Recognition of a RuvB winged helix domain by a nanobody

A glycine, the first of three in a loop just past the end of a helix, was the most distinctive residue of the site. Having no side chain, it left its backbone open to a partner. It belonged to the target, a bacterial protein containing a RuvB C-terminal winged helix domain, and the binder was a nanobody. All structures and binding effects described here were computed, and none was measured in an experiment.

Target sequence: MARIGLEMLGVDENGLGDMDRKILETVIRYGGGPVGLKTIAVSVSEEEDTIEEVYESFLIQGGYLDKTPRGRIATKLAYEHLGYNAETGLQKRLF

Starting nanobody: EVQLVESGGGLVQAGGSLRLSCVASGIGSLSNPMAWYRQPPGNERDWVATIIGSETFYADSVKGRFTVSRDNAKNTLYLQMNSLEPEDTATYYCWDLLKQIWGQGTLVTVSS

In silico complex, binder last:
């Protein structure tokens, strides 16, 4: 019941929306980062200001991204949230 | 105690090919997202390619020339490098995105 309700609101069980997940997936596809803002914006078809001002702060505060001088880096929490489990070898498709 | 070891680097003439290997020791499998990076002399480490499950992603500079793959039975990650150019000269590293570990690197030198 609760999971179905969250899906209707467009967020997952940790409160991440579709754009949040797209941003994390983009960084991971680039080897986990560092990835620049322009590359992320193009990849998810969104304005740089929107990524930086609306989505990035939530992802950084939640511990999913780190911001460095060279760009954004995905954290262990980001991989775990997207369903990776290194110890079992199981993978969840990101796309 | 997982350890990554790269091999297969060497000196090759421009236009040539090399295949790099990265072996993961221990029980760790290569089912994690894995990447290849390279560090040209005097420069920072640059992303080359990523493999996630069966899907692969490449930097624009290597697309069409390099192919990343893995053999789970041998616990080995590969980077096939074709049509090598002098700008491909670098130390190549494999990277486990989940475990956050690097290998020690293997040097590739491409001569004109």
């Amino acid at each position: 019941m609760a999971r179905i309700g969250l899906e209707m609101l467009g967020v997952d069980e940790n409160g991440l929306g579709d754009m949040d997940r797209k941003i994390l997936e983009t960084v991971i596809r680039y080897g986990g980062g560092p990835v620049g803002l322009k590359t992320i914006a193009v990849s998810v078809s969104e304005e740089e200001d929107t990524i930086e001002e609306v989505y990035e702060s939530f992802l950084i505060q939640g511990g999913y991204l780190d911001k460095t001088p060279r760009g954004r880096i995905a954290t262990k929490l980001a991989y775990e949230h997207l369903g990776y489990n290194a110890e079992t070898g199981l993978q969840k498709r990101l796309f | 105690e997982v350890q990554l070891v790269e091999s297969g680097g060497g000196l090759v003439q421009a236009g040539g090919s090399l295949r790099l290997s990265c072996v993961a020791s221990g029980i760790g499998s290569l089912s994690n997202p894995m990447a290849w990076y390279r560090q040209p002399p005097g420069n920072e480490r640059d992303w080359v390619a990523t493999i996630i499950g069966s899907e692969t992603f490449y930097a624009d500079s290597v697309k069409g020339r390099f192919t990343v793959s893995r053999d789970n039975a041998k616990n080995t990650l590969y980077l096939q490098m074709n049509s090598l150019e002098p700008e491909d000269t670098a130390t190549y590293y494999c990277w486990d995105l989940l475990k956050q570990i690097w290998g020690q690197g293997t040097l590739v030198t491409v001569s004109s």

Residues were numbered sequentially along each chain, without an antibody numbering scheme. The glycine was target G31, and its backbone formed hydrogen bonds with binder Y37, T50 and W95. The nanobody's second binding loop, CDR2, lay against target R29, while CDR3 met target Y79 and Y84. Framework residues E44 and D46 made salt bridges to target R70. Each mutant was compared with the working design, the best sequence up to that point, which at first was the starting nanobody.

1. The swap L97Y altered a CDR3 leucine that rested against target I28, G31 and Y79. With L97Y, predicted binding weakened greatly, and the mutant was dropped. No reliable bound arrangement emerged, so new contacts could not be assigned. A rigid aromatic ring may have been too large for the space between the glycine loop and target Y79.

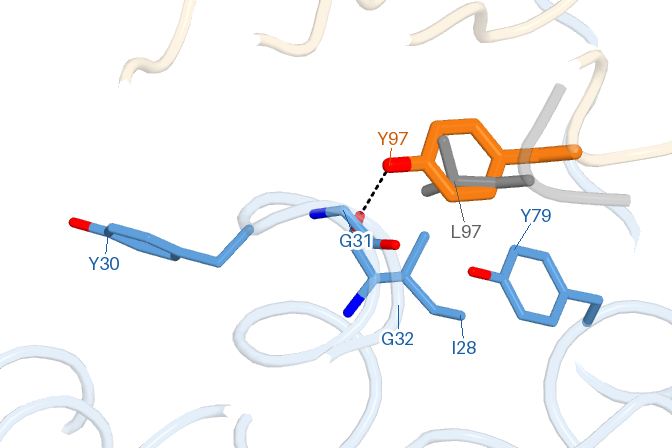
L97Y beside target I28, G31 and Y79, with the old side chain in gray, the new one in orange and target residues in blue. In every panel, a dashed line is a polar contact in that particular model; the text follows the consensus of the predictions, so the two can differ.

2. This mutant combined S31G, F57I and L98F. Binder S31, in CDR1, had grazed target G89; F57, in CDR2, had lain against target R29; and L98, in CDR3, had met target Y79, Y84 and N85. In our computational screen, the set was predicted to weaken binding severely and was discarded. Its placement was uncertain. Removing the ring beside the arginine or adding one beside the tyrosines could each have spoiled the fit.

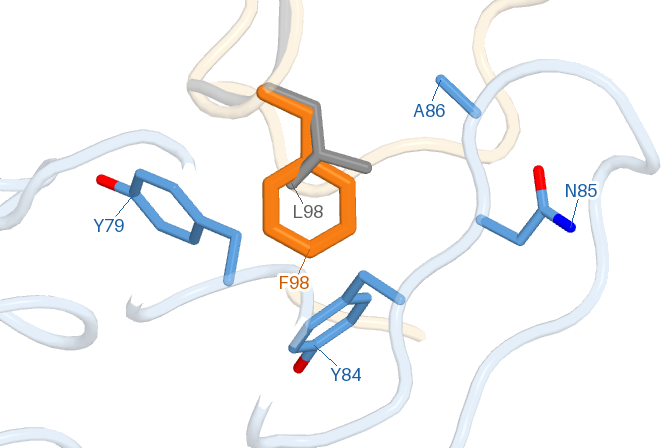
L98F near target Y79, Y84 and N85, overlaid on the earlier design's pose.

3. S31D was joined by two CDR2 swaps, G53Y and E55V. Of the original residues, only binder S31 had reached the target, lightly, at G89. The modelled complex seemed far more loosely bound, and the working design stood. The lost contacts were too slight to explain this. Glycine can adopt backbone angles that are unfavorable for tyrosine, so a distorted CDR2 was one possibility.

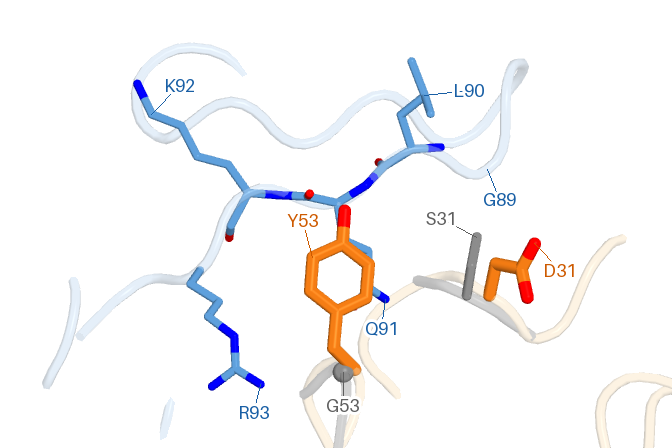
G53Y and S31D with target G89, Q91 and R93, superimposed on the earlier pose.

4. Three swaps came together: S31N, T50D and L97Q. Binder S31 had brushed target G89, T50 had hydrogen-bonded to the backbone of target R29 and G31, and L97 had contacted target I28, G31 and Y79. With these swaps, computed binding fell sharply, and the set was rejected. No dependable interface was obtained. Aspartate might have placed a charge against backbone carbonyls that the threonine hydroxyl could satisfy, although T50D was not tested alone.

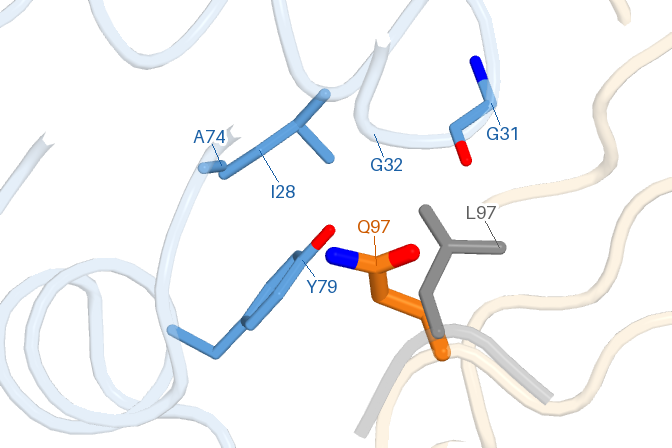
L97Q near target I28, G31 and Y79, shown on the earlier design's pose.

5. I52V, L97I and L98E changed three aliphatic residues. Binder I52 had touched target R29 and Y84, while L97 and L98 had shared target Y79 and reached toward the glycine loop and Y84, respectively. The screen predicted much weaker binding, and none was kept. The mutant found no convincing position. A shorter side chain, a shifted branch and a charge beside aromatic rings were all plausible, inseparable causes.

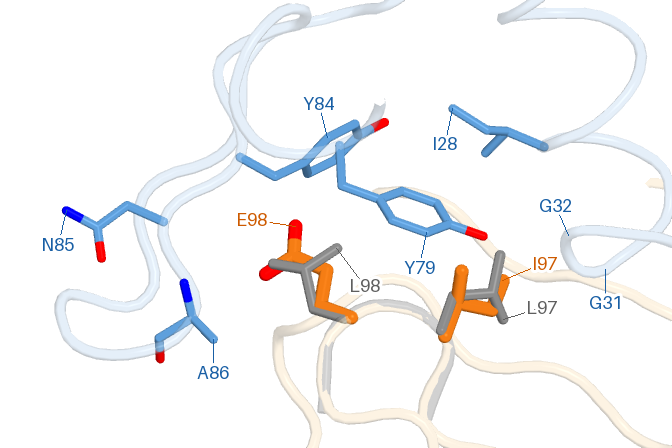
L97I and L98E among target I28, G31, Y79 and Y84, laid over the earlier pose.

6. The CDR1 swaps S31T and P33Y were made with S54N in CDR2. Binder P33 had sat against target Y84, S31 had skimmed target G89, and S54 had made no lasting contact. The complex seemed much looser in the prediction, so the working design was unchanged. The new contacts were unresolved. Replacing a compact, backbone-restraining proline with tyrosine was the most drastic change, though its share was unknown.

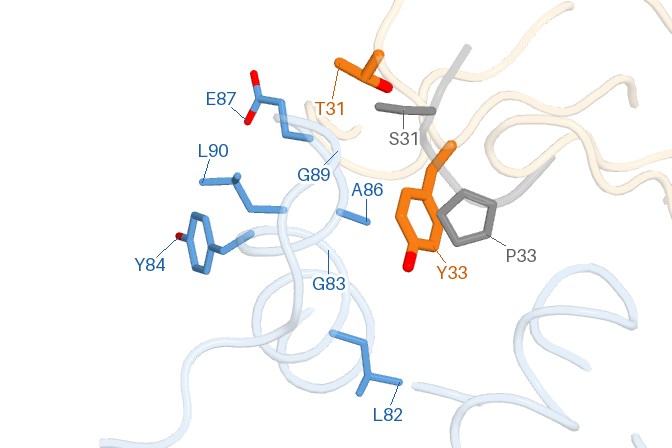
P33Y and S31T near target Y84, A86 and G89.

7. This mutant carried S31N, E55V and L98M. Binder L98 had rested on target Y79, Y84 and N85, whereas S31 had only grazed the target and E55 had no steady partner. With the three swaps, predicted binding dropped steeply, and they were set aside. No trustworthy complex resulted. Methionine preserved hydrophobicity, and the other positions offered little contact to lose, so the contacts gave no clear explanation.

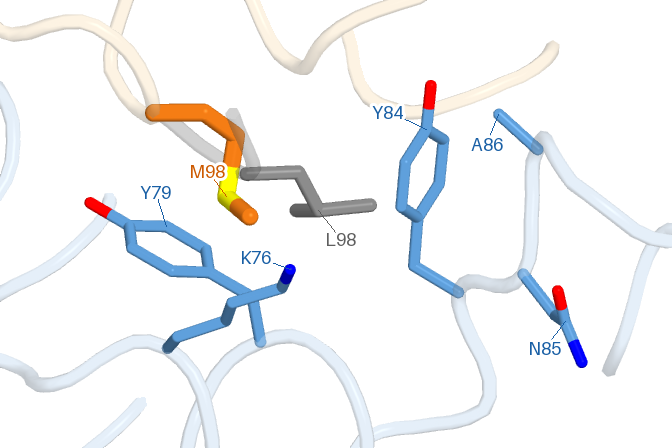
L98M beside target Y79, Y84 and N85.

8. F57G, L97S and L98Q replaced the binder's phenylalanine at target R29 and both of its leucines at target Y79. In the computational screen, the combination was predicted to weaken binding greatly and was not retained. The nanobody could not be placed with confidence. Nonpolar surface had been removed from two parts of the interface at once, and the combined loss was probably too great.

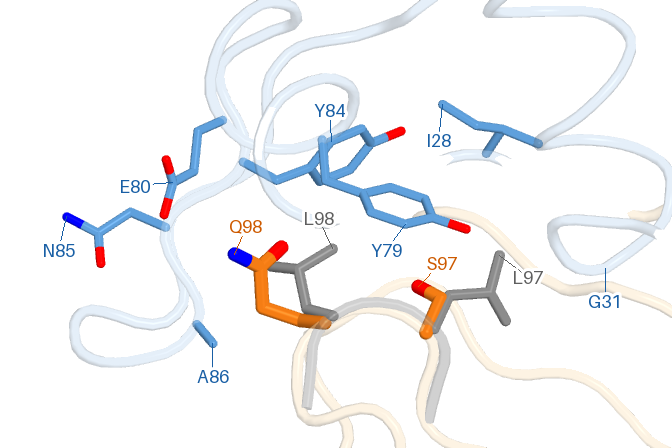
L97S and L98Q with target G31, Y79 and Y84, overlaid on the earlier pose.

9. L97Q was made alone, exchanging the leucine that met target I28, G31 and Y79 for an amide of similar size. The modelled complex seemed far more tightly bound, and this mutant became the working design. Binder Q97 still lay against target G31 and Y79, but added hydrogen bonds to Y79 and to the backbone of target I28 and G32. The niche evidently held polar groups that leucine could cover but not satisfy. The same swap had appeared in mutant 4, which suggested that S31N, T50D or both had overridden its benefit there.

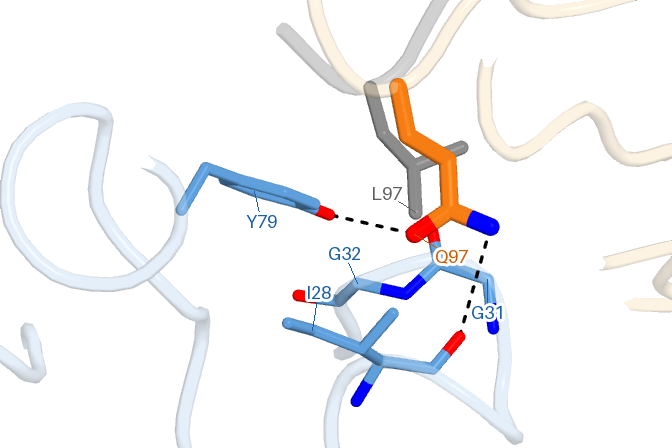
L97Q among target I28, G31, G32 and Y79.

10. F57D, Q97L and K99Q were tried next. Binder F57 had contacted target R29, Q97 had bonded to the target backbone and Y79, and K99, in CDR3, had brushed target A86. With these swaps, computed binding weakened markedly, and the working design stayed. No credible pose was found. Restoring leucine removed the amide's hydrogen bonds, but the starting nanobody had docked with leucine there, so the other swaps probably contributed.

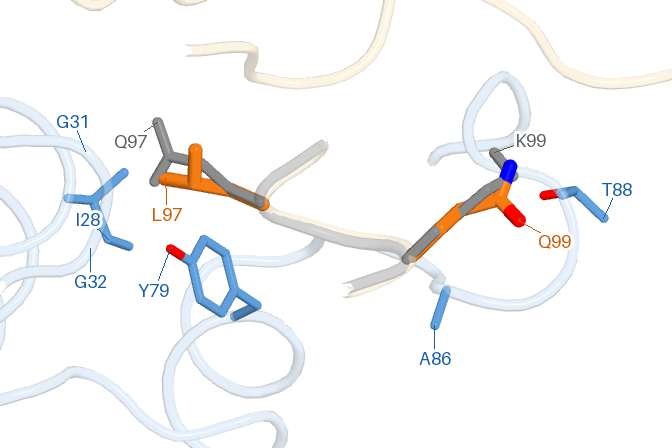
Q97L and K99Q near target I28, G31, Y79 and A86, placed on the earlier pose.

11. S29T, N32Y and A35P all fell in CDR1. Binder S29 had no stable contact, while N32 and A35 had lightly touched target G89 and G31, respectively. The screen predicted a large loss of binding, and the mutant was abandoned. Its interface could not be defined. Proline lacks a backbone amide hydrogen and might have disturbed the binder strand beside the glycine loop, but this mutant could not separate the three effects.

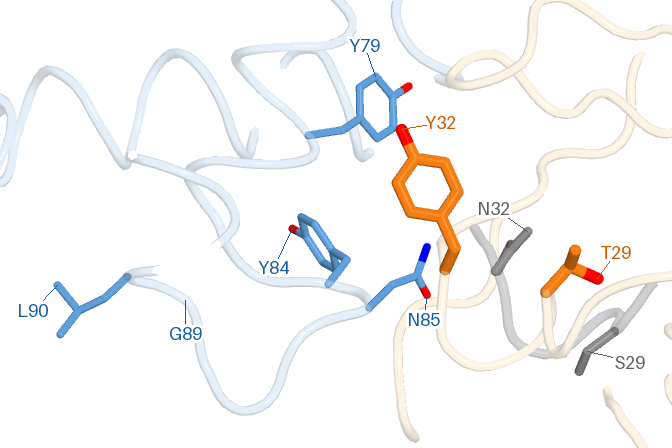
N32Y and S29T with target Y84, G89 and L90.

12. S54T in CDR2 accompanied L98I and Q100R in CDR3. Binder S54 had no steady partner, L98 had contacted target Y79, Y84, N85 and A86, and Q100 had grazed target Y79. The predicted complex seemed more tightly bound, and all three swaps entered the working design. Binder I98 kept only the two tyrosines, R100 brushed target residues I73 through K76 as well as Y79, and T54 still made no lasting contact. A better fit of isoleucine or the longer reach of arginine may have helped, but no swap could be credited individually.

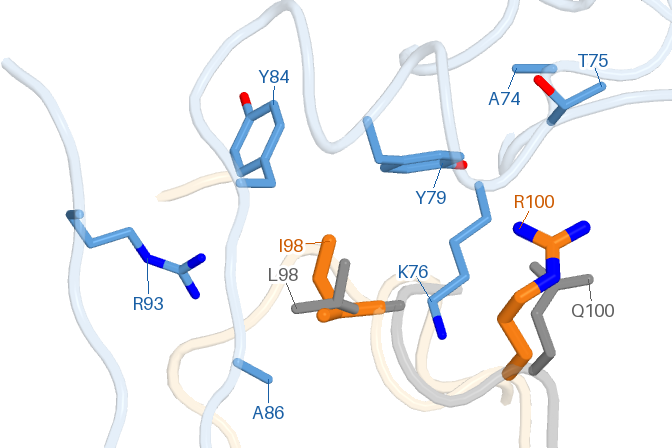
L98I and Q100R near target T75, K76, Y79 and Y84.

13. A35H enlarged a CDR1 alanine that had just reached target G31. With A35H, predicted binding weakened drastically, and alanine was retained. The mutant had no well-defined bound position. The alanine's light contact probably concealed a shortage of room, since an imidazole ring here could crowd the glycine loop where binder Y37, T50 and W95 approached it. Proline at this position had also belonged to a poorly faring mutant.

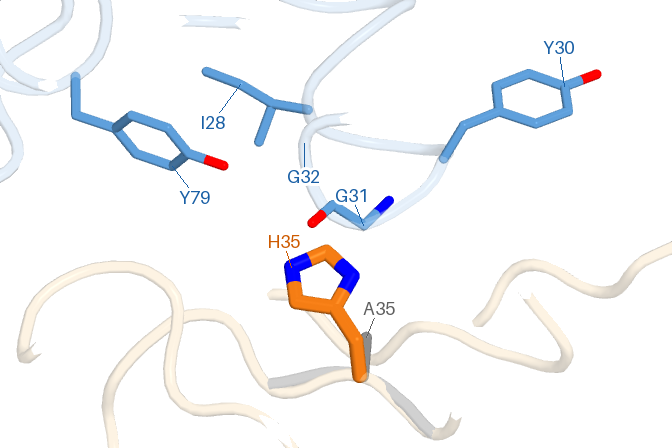
A35H beside target Y30, G31 and G32, superimposed on the earlier pose.

14. E55D shortened an acidic CDR2 side chain that had no persistent target contact. In our computational screen, it was predicted to leave binding essentially unchanged, and it was not adopted. Binder D55 likewise found no partner. With the charge preserved and the residue outside the interface, one methylene group apparently mattered little.

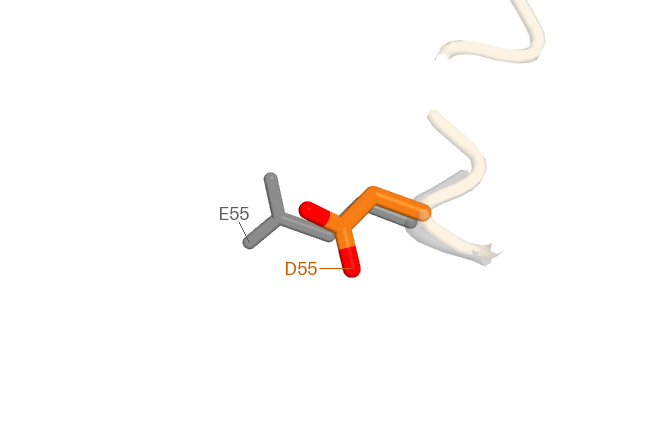
E55D, with no target residue close enough to be drawn.

15. F57Y added a hydroxyl to the CDR2 ring that lay against target R29. The modelled complex seemed about as tightly bound as before, and phenylalanine stayed. Binder Y57 kept the same contact and gained no hydrogen bond to the target. Either ring could presumably offer the arginine a flat face. Isoleucine, glycine and aspartate here had all appeared in much poorer mutants, though always with other swaps.

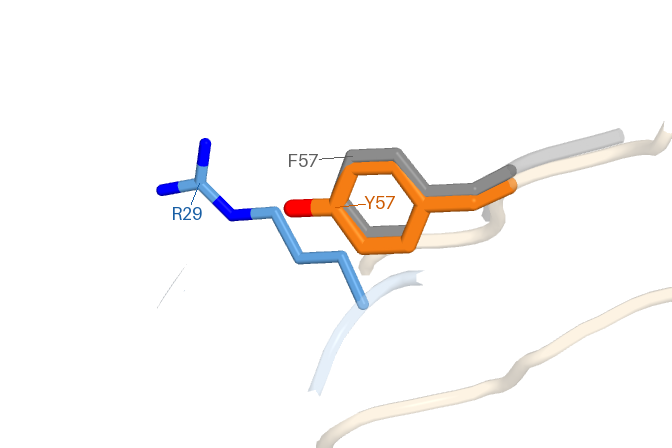
F57Y against target R29.

16. N32L, I98E and R100N were combined. In the working design, binder N32 now hydrogen-bonded to target Q91, I98 rested on target Y79 and Y84, and R100 lightly touched the stretch around target K76. With these swaps, computed binding declined steeply, and all were rejected. No reliable docking was obtained. As in mutant 5, glutamate at binder position 98 may have been a poor partner for two aromatic rings, though the other losses could also have counted.

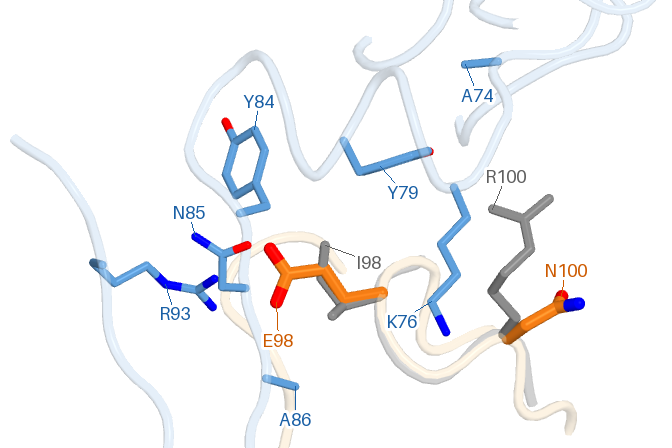
I98E and R100N near target K76, Y79 and Y84, laid over the earlier pose.

17. N32Y, on its own, replaced the CDR1 asparagine that bonded to target Q91. The screen predicted about the same binding, so the working design was kept. Binder Y32 spread across target Y84 and G89 through K92 and made a backbone-to-backbone hydrogen bond with G89, while binder P33 gained contact with target Y79. The wider contact perhaps only compensated for the lost bond to Q91. This tolerance turned suspicion in mutant 11 toward A35P or S29T, although the background had since changed.

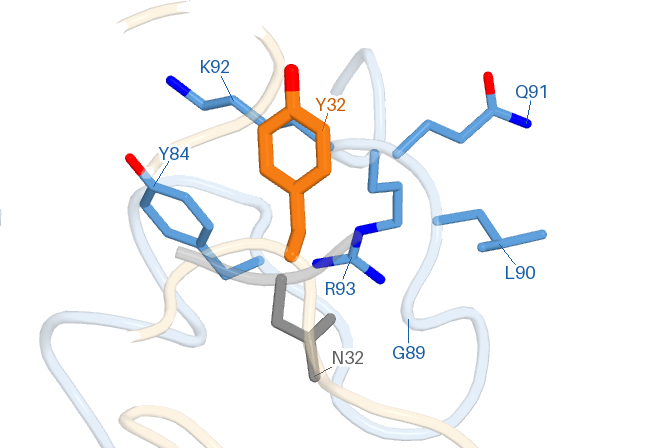
N32Y beside target Y84, G89, L90 and Q91.

18. Q97I replaced the CDR3 glutamine that lay against target G31 and, in the working design, hydrogen-bonded to target Y79 and the I28 backbone. The complex seemed far more loosely bound in the prediction, and glutamine remained. No secure pose was found. Isoleucine could form neither bond. Because the equally nonpolar leucine had allowed docking in the starting nanobody, branching close to the backbone may have been a further liability.

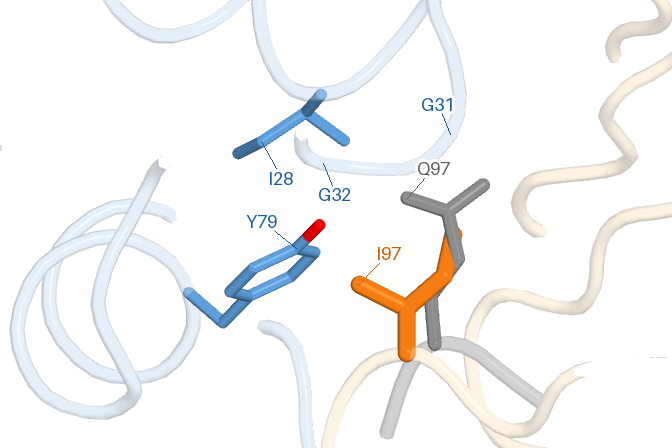
Q97I among target I28, G31 and Y79, shown on the earlier design's pose.

19. S29A removed the hydroxyl from a CDR1 serine that had no regular contact with the target. With S29A, predicted binding held roughly steady, and the swap was not carried forward. Binder A29 also stayed clear of the interface, suggesting that the hydroxyl had contributed little to recognition.

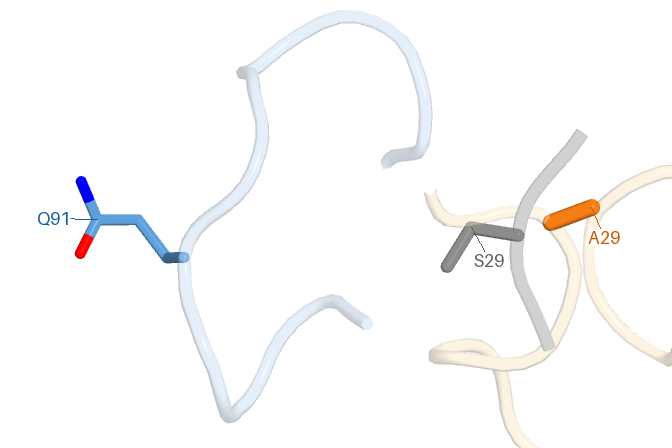
S29A, drawn with target Q91.

The best design overall was mutant 12, which carried S54T, L97Q, L98I and Q100R and was predicted to bind far better than the starting nanobody. Its interface was modelled with confidence.

Final sequence: EVQLVESGGGLVQAGGSLRLSCVASGIGSLSNPMAWYRQPPGNERDWVATIIGTETFYADSVKGRFTVSRDNAKNTLYLQMNSLEPEDTATYYCWDQIKRIWGQGTLVTVSS

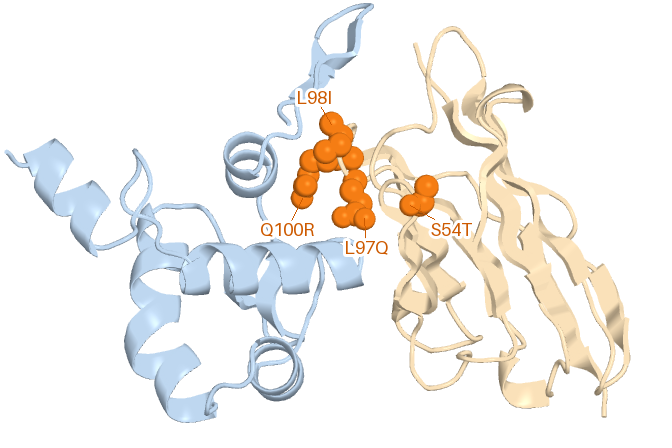
The final complex, with the target in pale blue, the binder in pale orange and the side chains that differ from the start as orange spheres.

The predictions favored a binder that satisfied the exposed backbone around target G31 without crowding it. Binder Y37, T50 and W95 supplied hydrogen bonds there, and a small alanine at position 35 appeared to leave the necessary room. The clearest preference was for glutamine at binder position 97, whose amide reached both the target I28 backbone and Y79.

Around this polar center, the favored design placed compact nonpolar residues, I98 and P33, against the target tyrosines Y79 and Y84. Binder I52 and a ring at position 57, either phenylalanine or tyrosine, covered target R29, and W47 met target Y30. The acidic E44 and D46 paired with target R70, although these framework contacts were never varied. At the edge, binder S31 and N32 bonded to target Q91, and positions 29, 32 and 55 each tolerated a single swap without predicted gain.

The predictions argued most directly against tyrosine or isoleucine at binder position 97 and histidine at position 35. Less certainly, because these changes came only in combinations, they disfavored an acid at position 50 or 98, proline at position 35 and loss of the ring at position 57.